# A minibinder for UPF0102 protein C0593_11305

We start with a 67-residue helical minibinder that lays its first two helices across the strands and loops of its target, UPF0102 protein C0593_11305 from a Marinilabiliales bacterium.

The target sequence: MAKHLETGKQGENIAADYIASKKYKILARNWTAGHLELDIVAKKDNMLIIVEVKTRSGNLEMYNPAIAVNKQKQRQLIRAANRYILAYNINEEVRFDIISVFINGNEHAISHLEDAFYPTL

The starting design: MRRRMTDEEYVEKMREQFEEIAQSFKDSGLPLTEAIIEVIREDFLIIYPGDPRIDRELTEAFRRVQQ

Computed backbone of the complex, before any changes:
Amino acid sequence: MAKHLETGKQGENIAADYIASKKYKILARNWTAGHLELDIVAKKDNMLIIVEVKTRSGNLEMYNPAIAVNKQKQRQLIRAANRYILAYNINEEVRFDIISVFINGNEHAISHLEDAFYPTL
Amino acid sequence: MRRRMTDEEYVEKMREQFEEIAQSFKDSGLPLTEAIIEVIREDFLIIYPGDPRIDRELTEAFRRVQQ
């Protein structure tokens, strides 16, 4: 909770710069519909790409699992993406990516998982 | 509807991405600690739970970067 509030903006800025440097065209940042939100919506070669950004400490010394919340987040992302698709009449294929930004001081490392999950429904 | 990849196609795709992640940590000078590896593993397994071969490939790719 506190980590989400204090680091989200920094990580999202870093992720946006990263994906722009990879020649993705950013269509929206922090898009919302009601309580649903998408961190970055981008386009690359006839594909709509929904990017979830996670910001983490680059000096993390222990792992604290909150497993159930993460499955709920996947369902929320799919719902948000569907809302975006309808609102903007998107006809392209959709890909879901996860970018985790690990930050320690002025250094950061990127984990970019392309096509991180495949909706089955 | 998108076609599912075969298990082997998926594992190969993820291996490439894991190598890129490892390179990013190397380039930044941030250490790939066991805690960070667990965070990355969990992100992957929560999103697309779990072929154990993929978990092994992640672990192996990151171990090579650590030493």
């Amino acid at each position: 909770m506190a980590k989400h509030l204090e680091t989200g903006k920094q990580g999202e800025n870093i992720a946006a710069d990263y994906i722009a440097s990879k020649k993705y065209k950013i269509l929206a940042r922090n898009w919302t519909a009601g309580h649903l939100e998408l961190d970055i919506v981008a386009k690359k070669d006839n594909m709509l790409i929904i990017v979830e950004v996670k910001t983490r400490s680059g000096n993390l010394e222990m792992y604290n699992p909150a497993i159930a919340v993460n499955k709920q987040k996947q369902r929320q992302l799919i719902r948000a993406a569907n809302r975006y698709i309808l609102a903007y009449n998107i006809n392209e294929e959709v890909r879901f990516d996860i970018i985790s930004v690990f930050i320690n001081g002025n250094e950061h490392a990127i984990s970019h998982l392309e096509d991180a999950f495949y909706p089955t429904l | 509807m998108r076609r599912r990849m075969t298990d082997e196609e998926y594992v190969e795709k993820m291996r490439e991405q894991f190598e890129e992640i490892a390179q990013s940590f190397k380039d930044s000078g941030l250490p790939l600690t066991e805690a960070i590896i667990e965070v990355i593993r969990e992100d992957f397994l929560i999103i697309y739970p779990g072929d154990p071969r993929i978990d092994r490939e992640l672990t192996e790719a990151f171990r090579r970067v650590q030493q």

The binder's Phe25, Ile36, Val39 and Ile40 gather around target Phe102, and its Asp43 pairs with target Arg56. Along helix 1, Gln17 and Ser24 hydrogen bond to the target's backbone, while the binder's Arg2 and Lys13 both reach target Asp115. All structures and binding effects here are computed, so experiment might disagree.

1. Our first round combines Ala35Val and Ile40Leu in helix 2, and predicted affinity decreases. Leu40 keeps the contact with target Phe102, but Val35 leaves target Leu60 and Met62 for Tyr63, and binder Thr33 loses its hydrogen bond to that loop. The helix may sit less well there, though either mutation could be responsible.

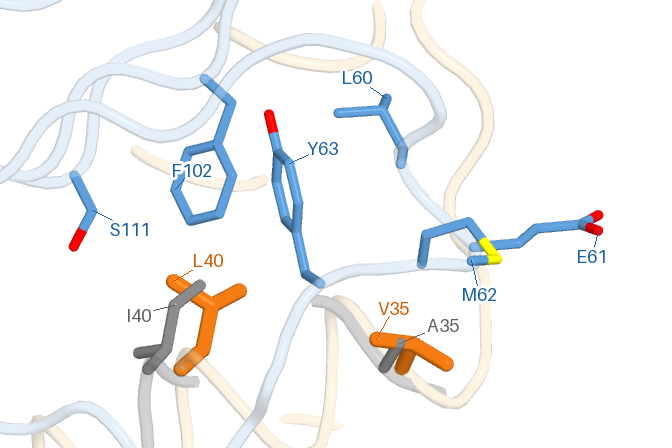
Ala35Val and Ile40Leu near target Met62, Tyr63 and Phe102, with old side chains gray, new ones orange and target residues blue. The close-ups each come from a single predicted structure, whose polar contacts are dashed; the discussion ignores those that don't recur across predictions.

2. Arg2Tyr with Ile21Leu is predicted to be strongly deleterious. In the N-terminal loop, Tyr2 gives up arginine's salt bridge to target Asp115 and reaches target Asn82, Phe96 and Pro119. Leu21 still meets target Ser111, but the binder shifts and its Lys13 also lets go of target Asp115. The new contacts apparently fail to repay those losses.

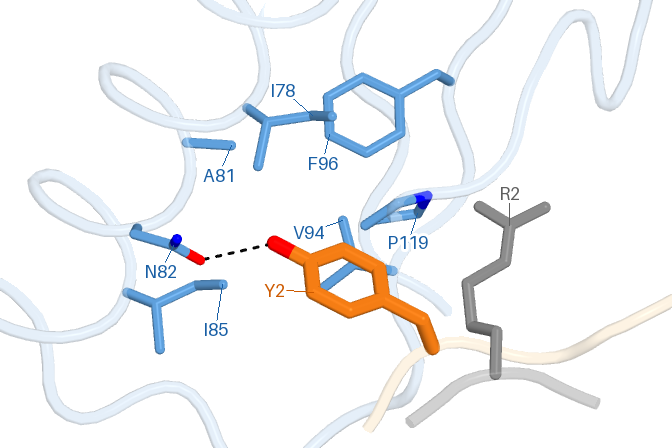
Arg2Tyr near target Asn82, Val94, Phe96 and Pro119, with the old binder laid onto the new pose.

3. Arg2Lys alone is predicted to be neutral. Lysine keeps the salt bridge to target Asp115 while dropping the contacts with target Glu93, Val94 and Tyr118, so arginine's extra contacts seem to add little.

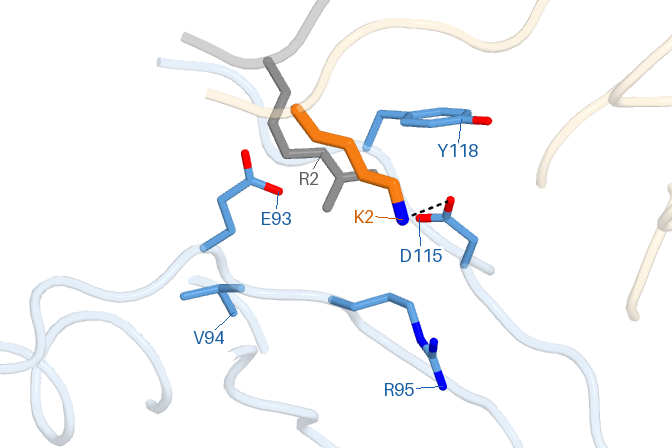
Arg2Lys beside target Glu93, Val94, Asp115 and Tyr118.

4. For Arg2Glu with Asp43Ser, the predicted effect is negative. Glu2 cannot pair with target Asp115, and the short, uncharged Ser43 in helix 2 loses both the salt bridge to target Arg56 and the hydrogen bond to target Ser100. Losing charge pairing at either site could explain the result.

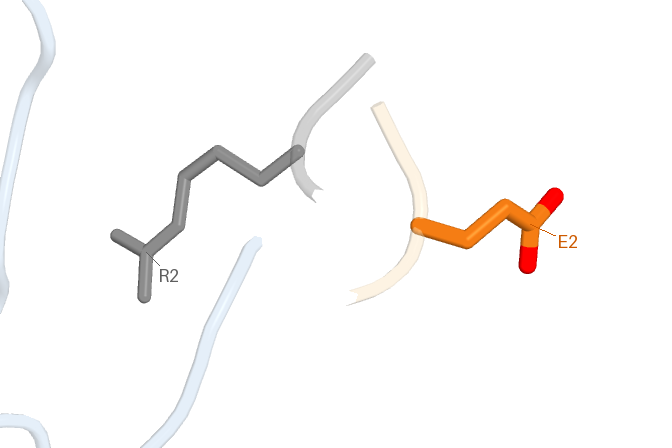
Arg2Glu, with the old binder laid onto the new pose and no target residue close enough to draw.

5. Next come Arg3Glu and Lys13Leu, and predicted affinity falls. Arg3 only grazes the target to begin with, whereas Lys13 has a salt bridge to target Asp115 that leucine cannot make. That loss is a plausible cause, though the pair also makes the binder more negative near an acidic patch.

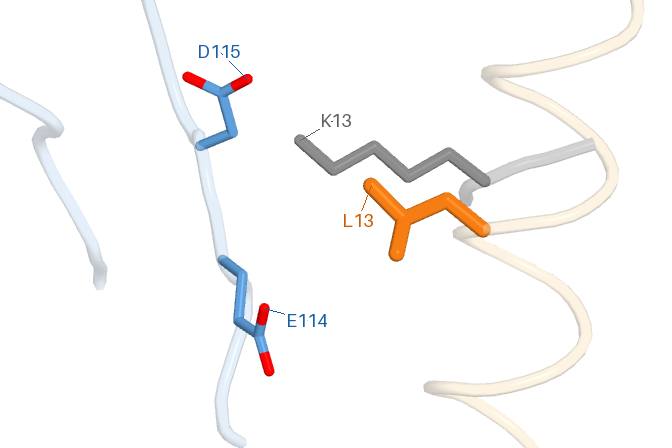
Lys13Leu beside target Glu114 and Asp115.

6. Phe44Ala, in helix 2, is predicted to be beneficial. The ring rests against target Leu113, which alanine hardly reaches, and binder Met5 gains a backbone hydrogen bond to target Tyr118. Removing bulk may let the rest of the binder settle. This replaces the starting design as the best design so far.

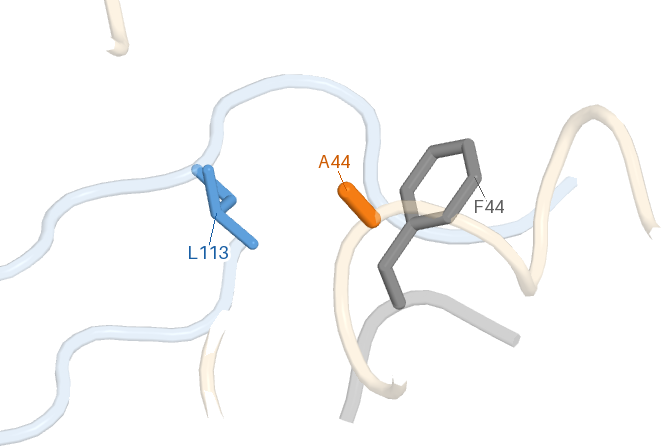
Phe44Ala beside target Leu113.

7. On that background, Ser24Val with Glu42Met has a negative predicted effect. Valine lacks the hydroxyl that bonds to the backbone of target Ile110, and Met42 moves from target Tyr63 to Ala68. Both mutations replace a polar group where the target offers a polar partner, which may be the cost.

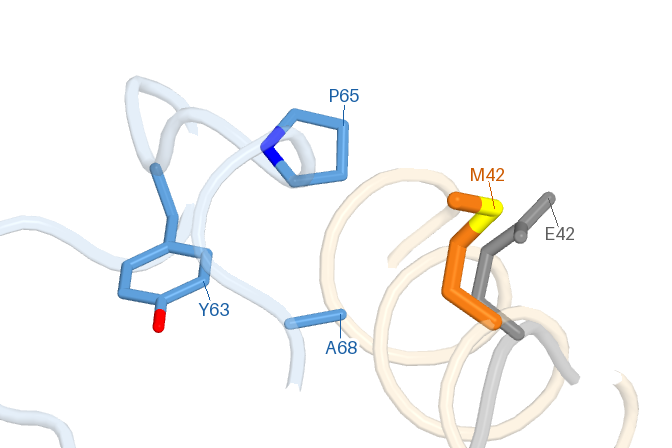
Glu42Met near target Tyr63, Pro65 and Ala68.

8. With Asp43Ile, predicted affinity decreases sharply. Isoleucine still touches target Ile98, but the salt bridge to target Arg56 disappears, the binder shifts, and its Arg2 loses target Asp115. Because this mutation comes alone, it is good evidence that a hydrophobic contact here does not substitute for the acid.

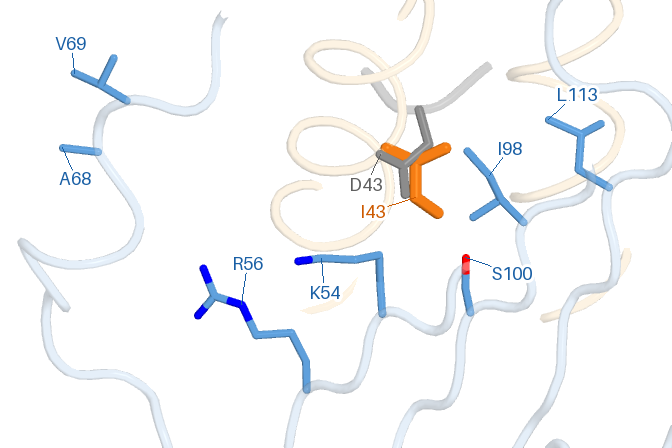
Asp43Ile among target Lys54, Arg56, Ile98 and Ser100.

9. Met5Leu leaves predicted affinity about the same. This loop position loses its backbone hydrogen bond to target Tyr118 and finds no lasting replacement, suggesting that the bond is dispensable. We keep methionine.

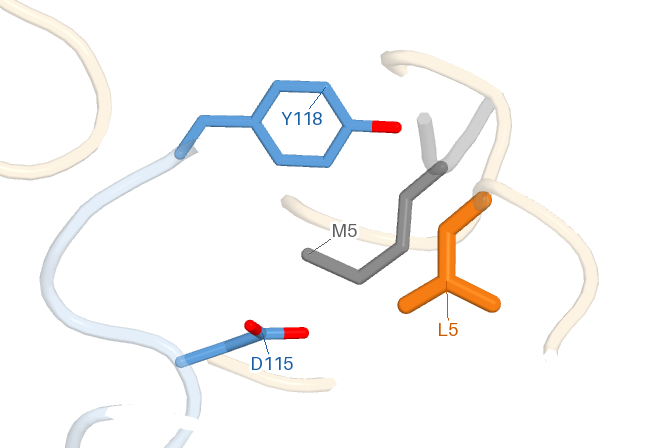
Met5Leu near target Asp115 and Tyr118.

10. Arg2Asn together with Gln17Val is predicted to be deleterious. Asn2 stays against target Glu93 but loses the salt bridge to target Asp115, and Val17 cannot make glutamine's hydrogen bond to the backbone of target Glu114. Helix 1 may be losing an anchor, though this round cannot separate the two effects.

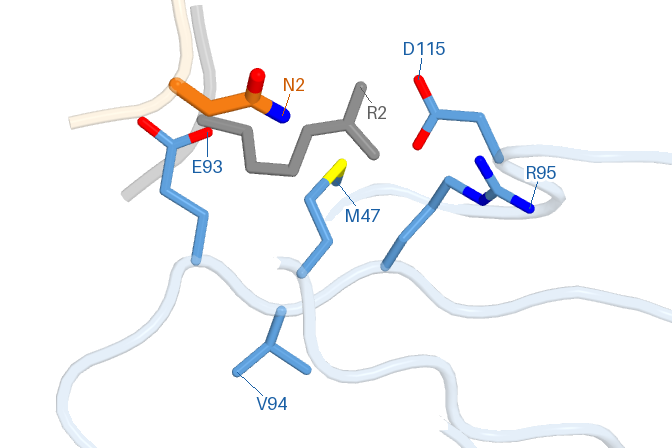
Arg2Asn near target Met47, Glu93, Arg95 and Asp115.

11. The predicted effect of Arg3Glu with Phe18Asp is strongly negative. Direct contacts explain little: position 3 skims target Tyr118 either way, and Phe18 has only a glancing contact with target Leu113 to lose. Perhaps a charge in place of that ring disturbs the binder's own packing.

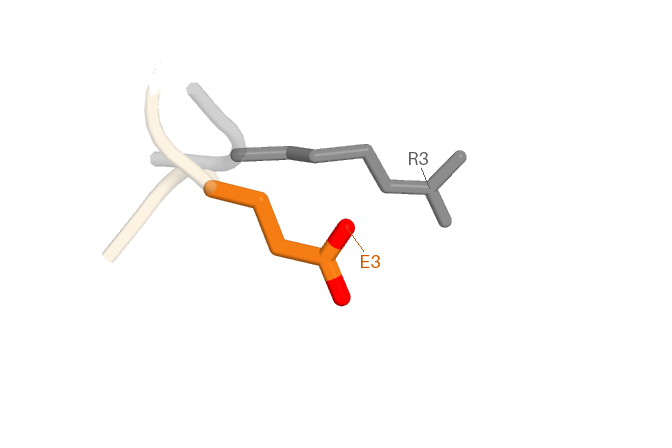
Arg3Glu, with no target residue near enough to draw.

12. Arg2Gln with Tyr48Met is predicted to be neutral. Gln2 loses the salt bridge to target Asp115, and loop position 48 has no stable contact before or after. Binder Tyr10 gains a hydrogen bond to that aspartate's backbone, which may compensate. A positive charge at position 2 thus looks optional, but neither mutation is kept.

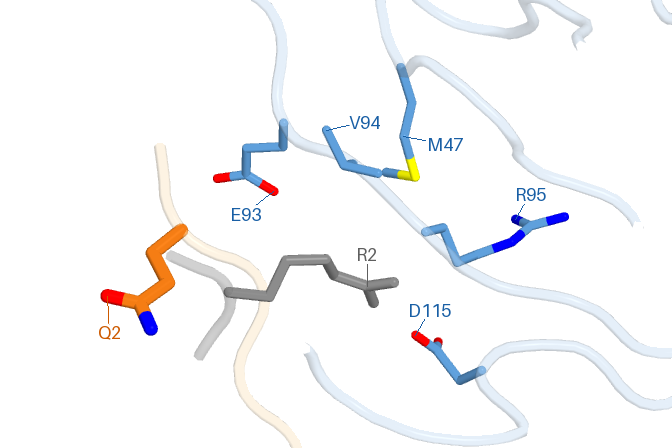
Arg2Gln near target Met47, Glu93, Arg95 and Asp115.

13. Ile21Val and Phe25Leu, both in helix 1, lower predicted affinity. Their target partners remain: Ser111 for Val21, and Phe102 and Ala109 for Leu25. The smaller side chains may fill this surface less snugly, and elsewhere binder Asp43 switches from target Arg56 to Lys54.

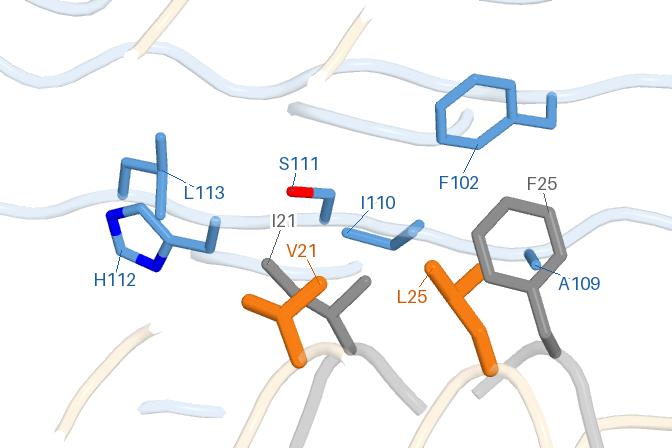
Ile21Val and Phe25Leu against target Phe102, Ala109 and Ser111.

14. With Ala35Glu and Val39Glu in helix 2, predicted affinity increases. Glu39 trades valine's contacts with target Tyr63 and Phe102 for salt bridges to target Lys54 and Arg56, while Glu35 leaves target Leu60 and Met62 for Tyr63. Matching the basic patch is a plausible reason, but the credit belongs to the pair. Both join the best design so far.

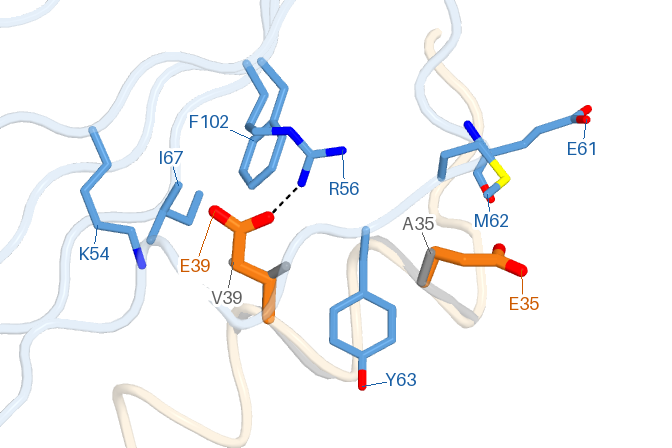
Val39Glu and Ala35Glu near target Lys54, Arg56, Glu61 and Tyr63.

15. Gln17Glu with Leu58Met has a positive predicted effect. Glu17 keeps the hydrogen bond to the backbone of target Glu114 despite their like charges, and position 58, in helix 3, has no regular target contact either way. These local contacts don't explain the gain, though binder Arg2 and Lys13 add hydrogen bonds to the target's backbone and binder Glu20 pairs with target Lys22. We carry both mutations forward.

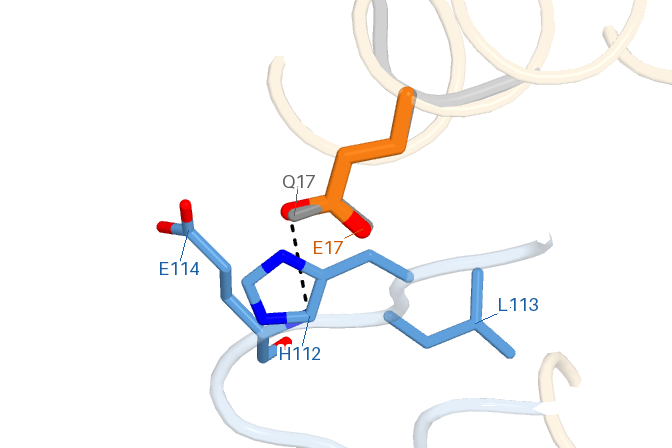
Gln17Glu beside target His112, Leu113 and Glu114.

16. Glu39Val with Ile47Thr is predicted to be neutral. Valine gives up the salt bridge to target Arg56 and returns to target Phe102, while Thr47, in a loop, exchanges some hydrophobic contact for a hydrogen bond to the backbone of target Ala116. Either the changes offset each other or Glu39 matters less than its contacts suggest. The best design so far stays.

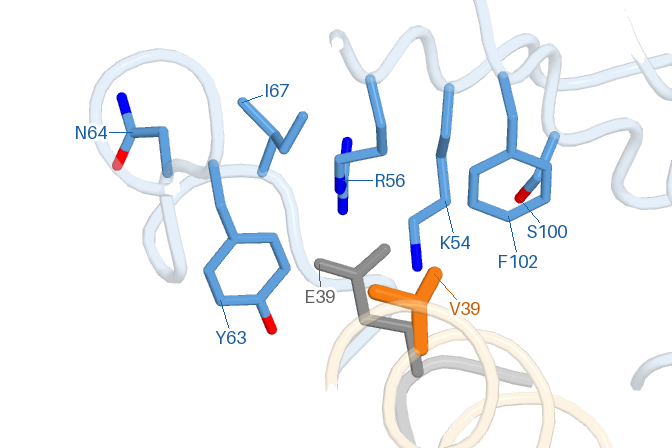
Glu39Val among target Arg56, Tyr63, Asn64 and Phe102.

17. For Glu39Gln with Ala44Leu, the predicted decrease in affinity is large. Gln39 holds target Arg56 by a hydrogen bond instead of a salt bridge, and Leu44 restores contact with target Leu113. Since shrinking residue 44 helps in round 6, renewed bulk is a reasonable suspect, although the lost charge may contribute.

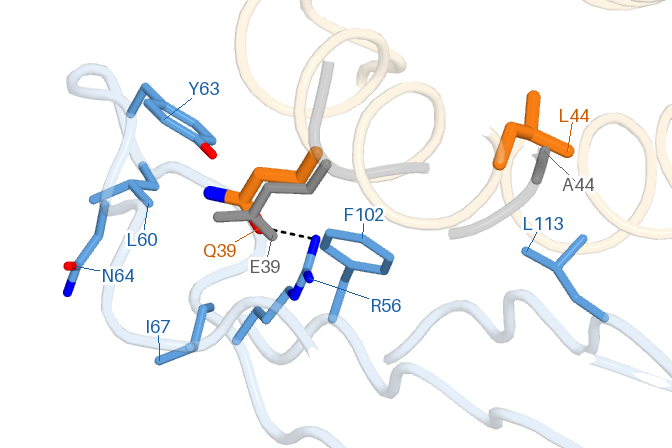
Glu39Gln and Ala44Leu near target Arg56, Tyr63 and Leu113.

18. Lys13Arg is predicted to be strongly deleterious. Arginine keeps the hydrogen bond to the backbone of target Glu114 and adds a salt bridge to target Asp115, but binder Met5 and Tyr10 lose their contacts with that aspartate. The larger group may displace them, though this hardly accounts for so large a drop.

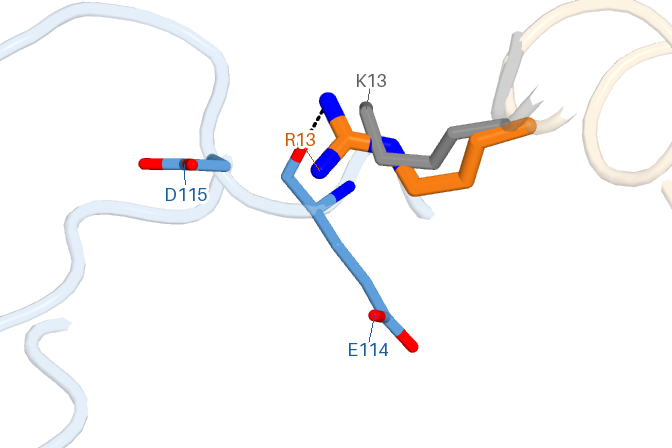
Lys13Arg beside target Glu114 and Asp115.

The best design overall comes from round 15 and carries Gln17Glu, Ala35Glu, Val39Glu, Phe44Ala and Leu58Met. Its predicted affinity is far higher than at the start, and its interface is modelled with confidence.

The final sequence: MRRRMTDEEYVEKMREEFEEIAQSFKDSGLPLTEEIIEEIREDALIIYPGDPRIDREMTEAFRRVQQ

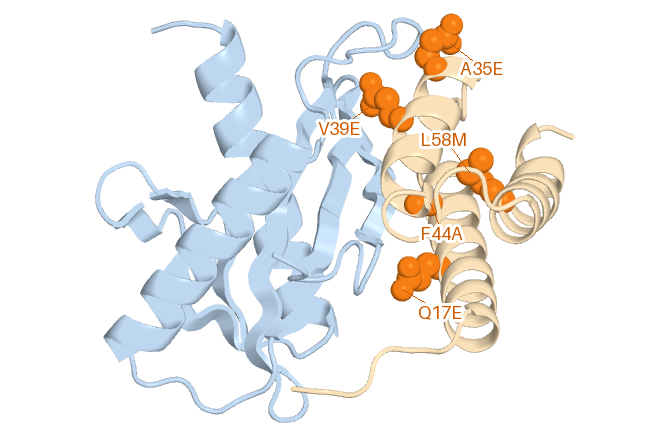
The final complex, with the target pale blue, the binder pale orange and side chains that differ from the start as orange spheres.

So what does this target want? The predictions favor a hydrophobic center, with binder Phe25, Ile36 and Ile40 around target Phe102 and binder Ile21 against target Ser111. Beside it they favor acids on helix 2: most clearly Asp43, facing target Lys54 and Arg56, and then Glu35 and Glu39 as a pair. Position 44 does best small. Along helix 1, they favor Lys13, Glu17 and Ser24, polar side chains that bond to the target's backbone.

The predictions argue against isoleucine at binder position 43, bulk at 44 and arginine at 13. From paired mutations, and so less firmly, they also discourage valine at 17 or 24, aspartate at 18, and smaller side chains at 21 and 25. Positions 2 and 5 tolerate some substitutions, so the modelled binding seems to rest mainly on the two helices.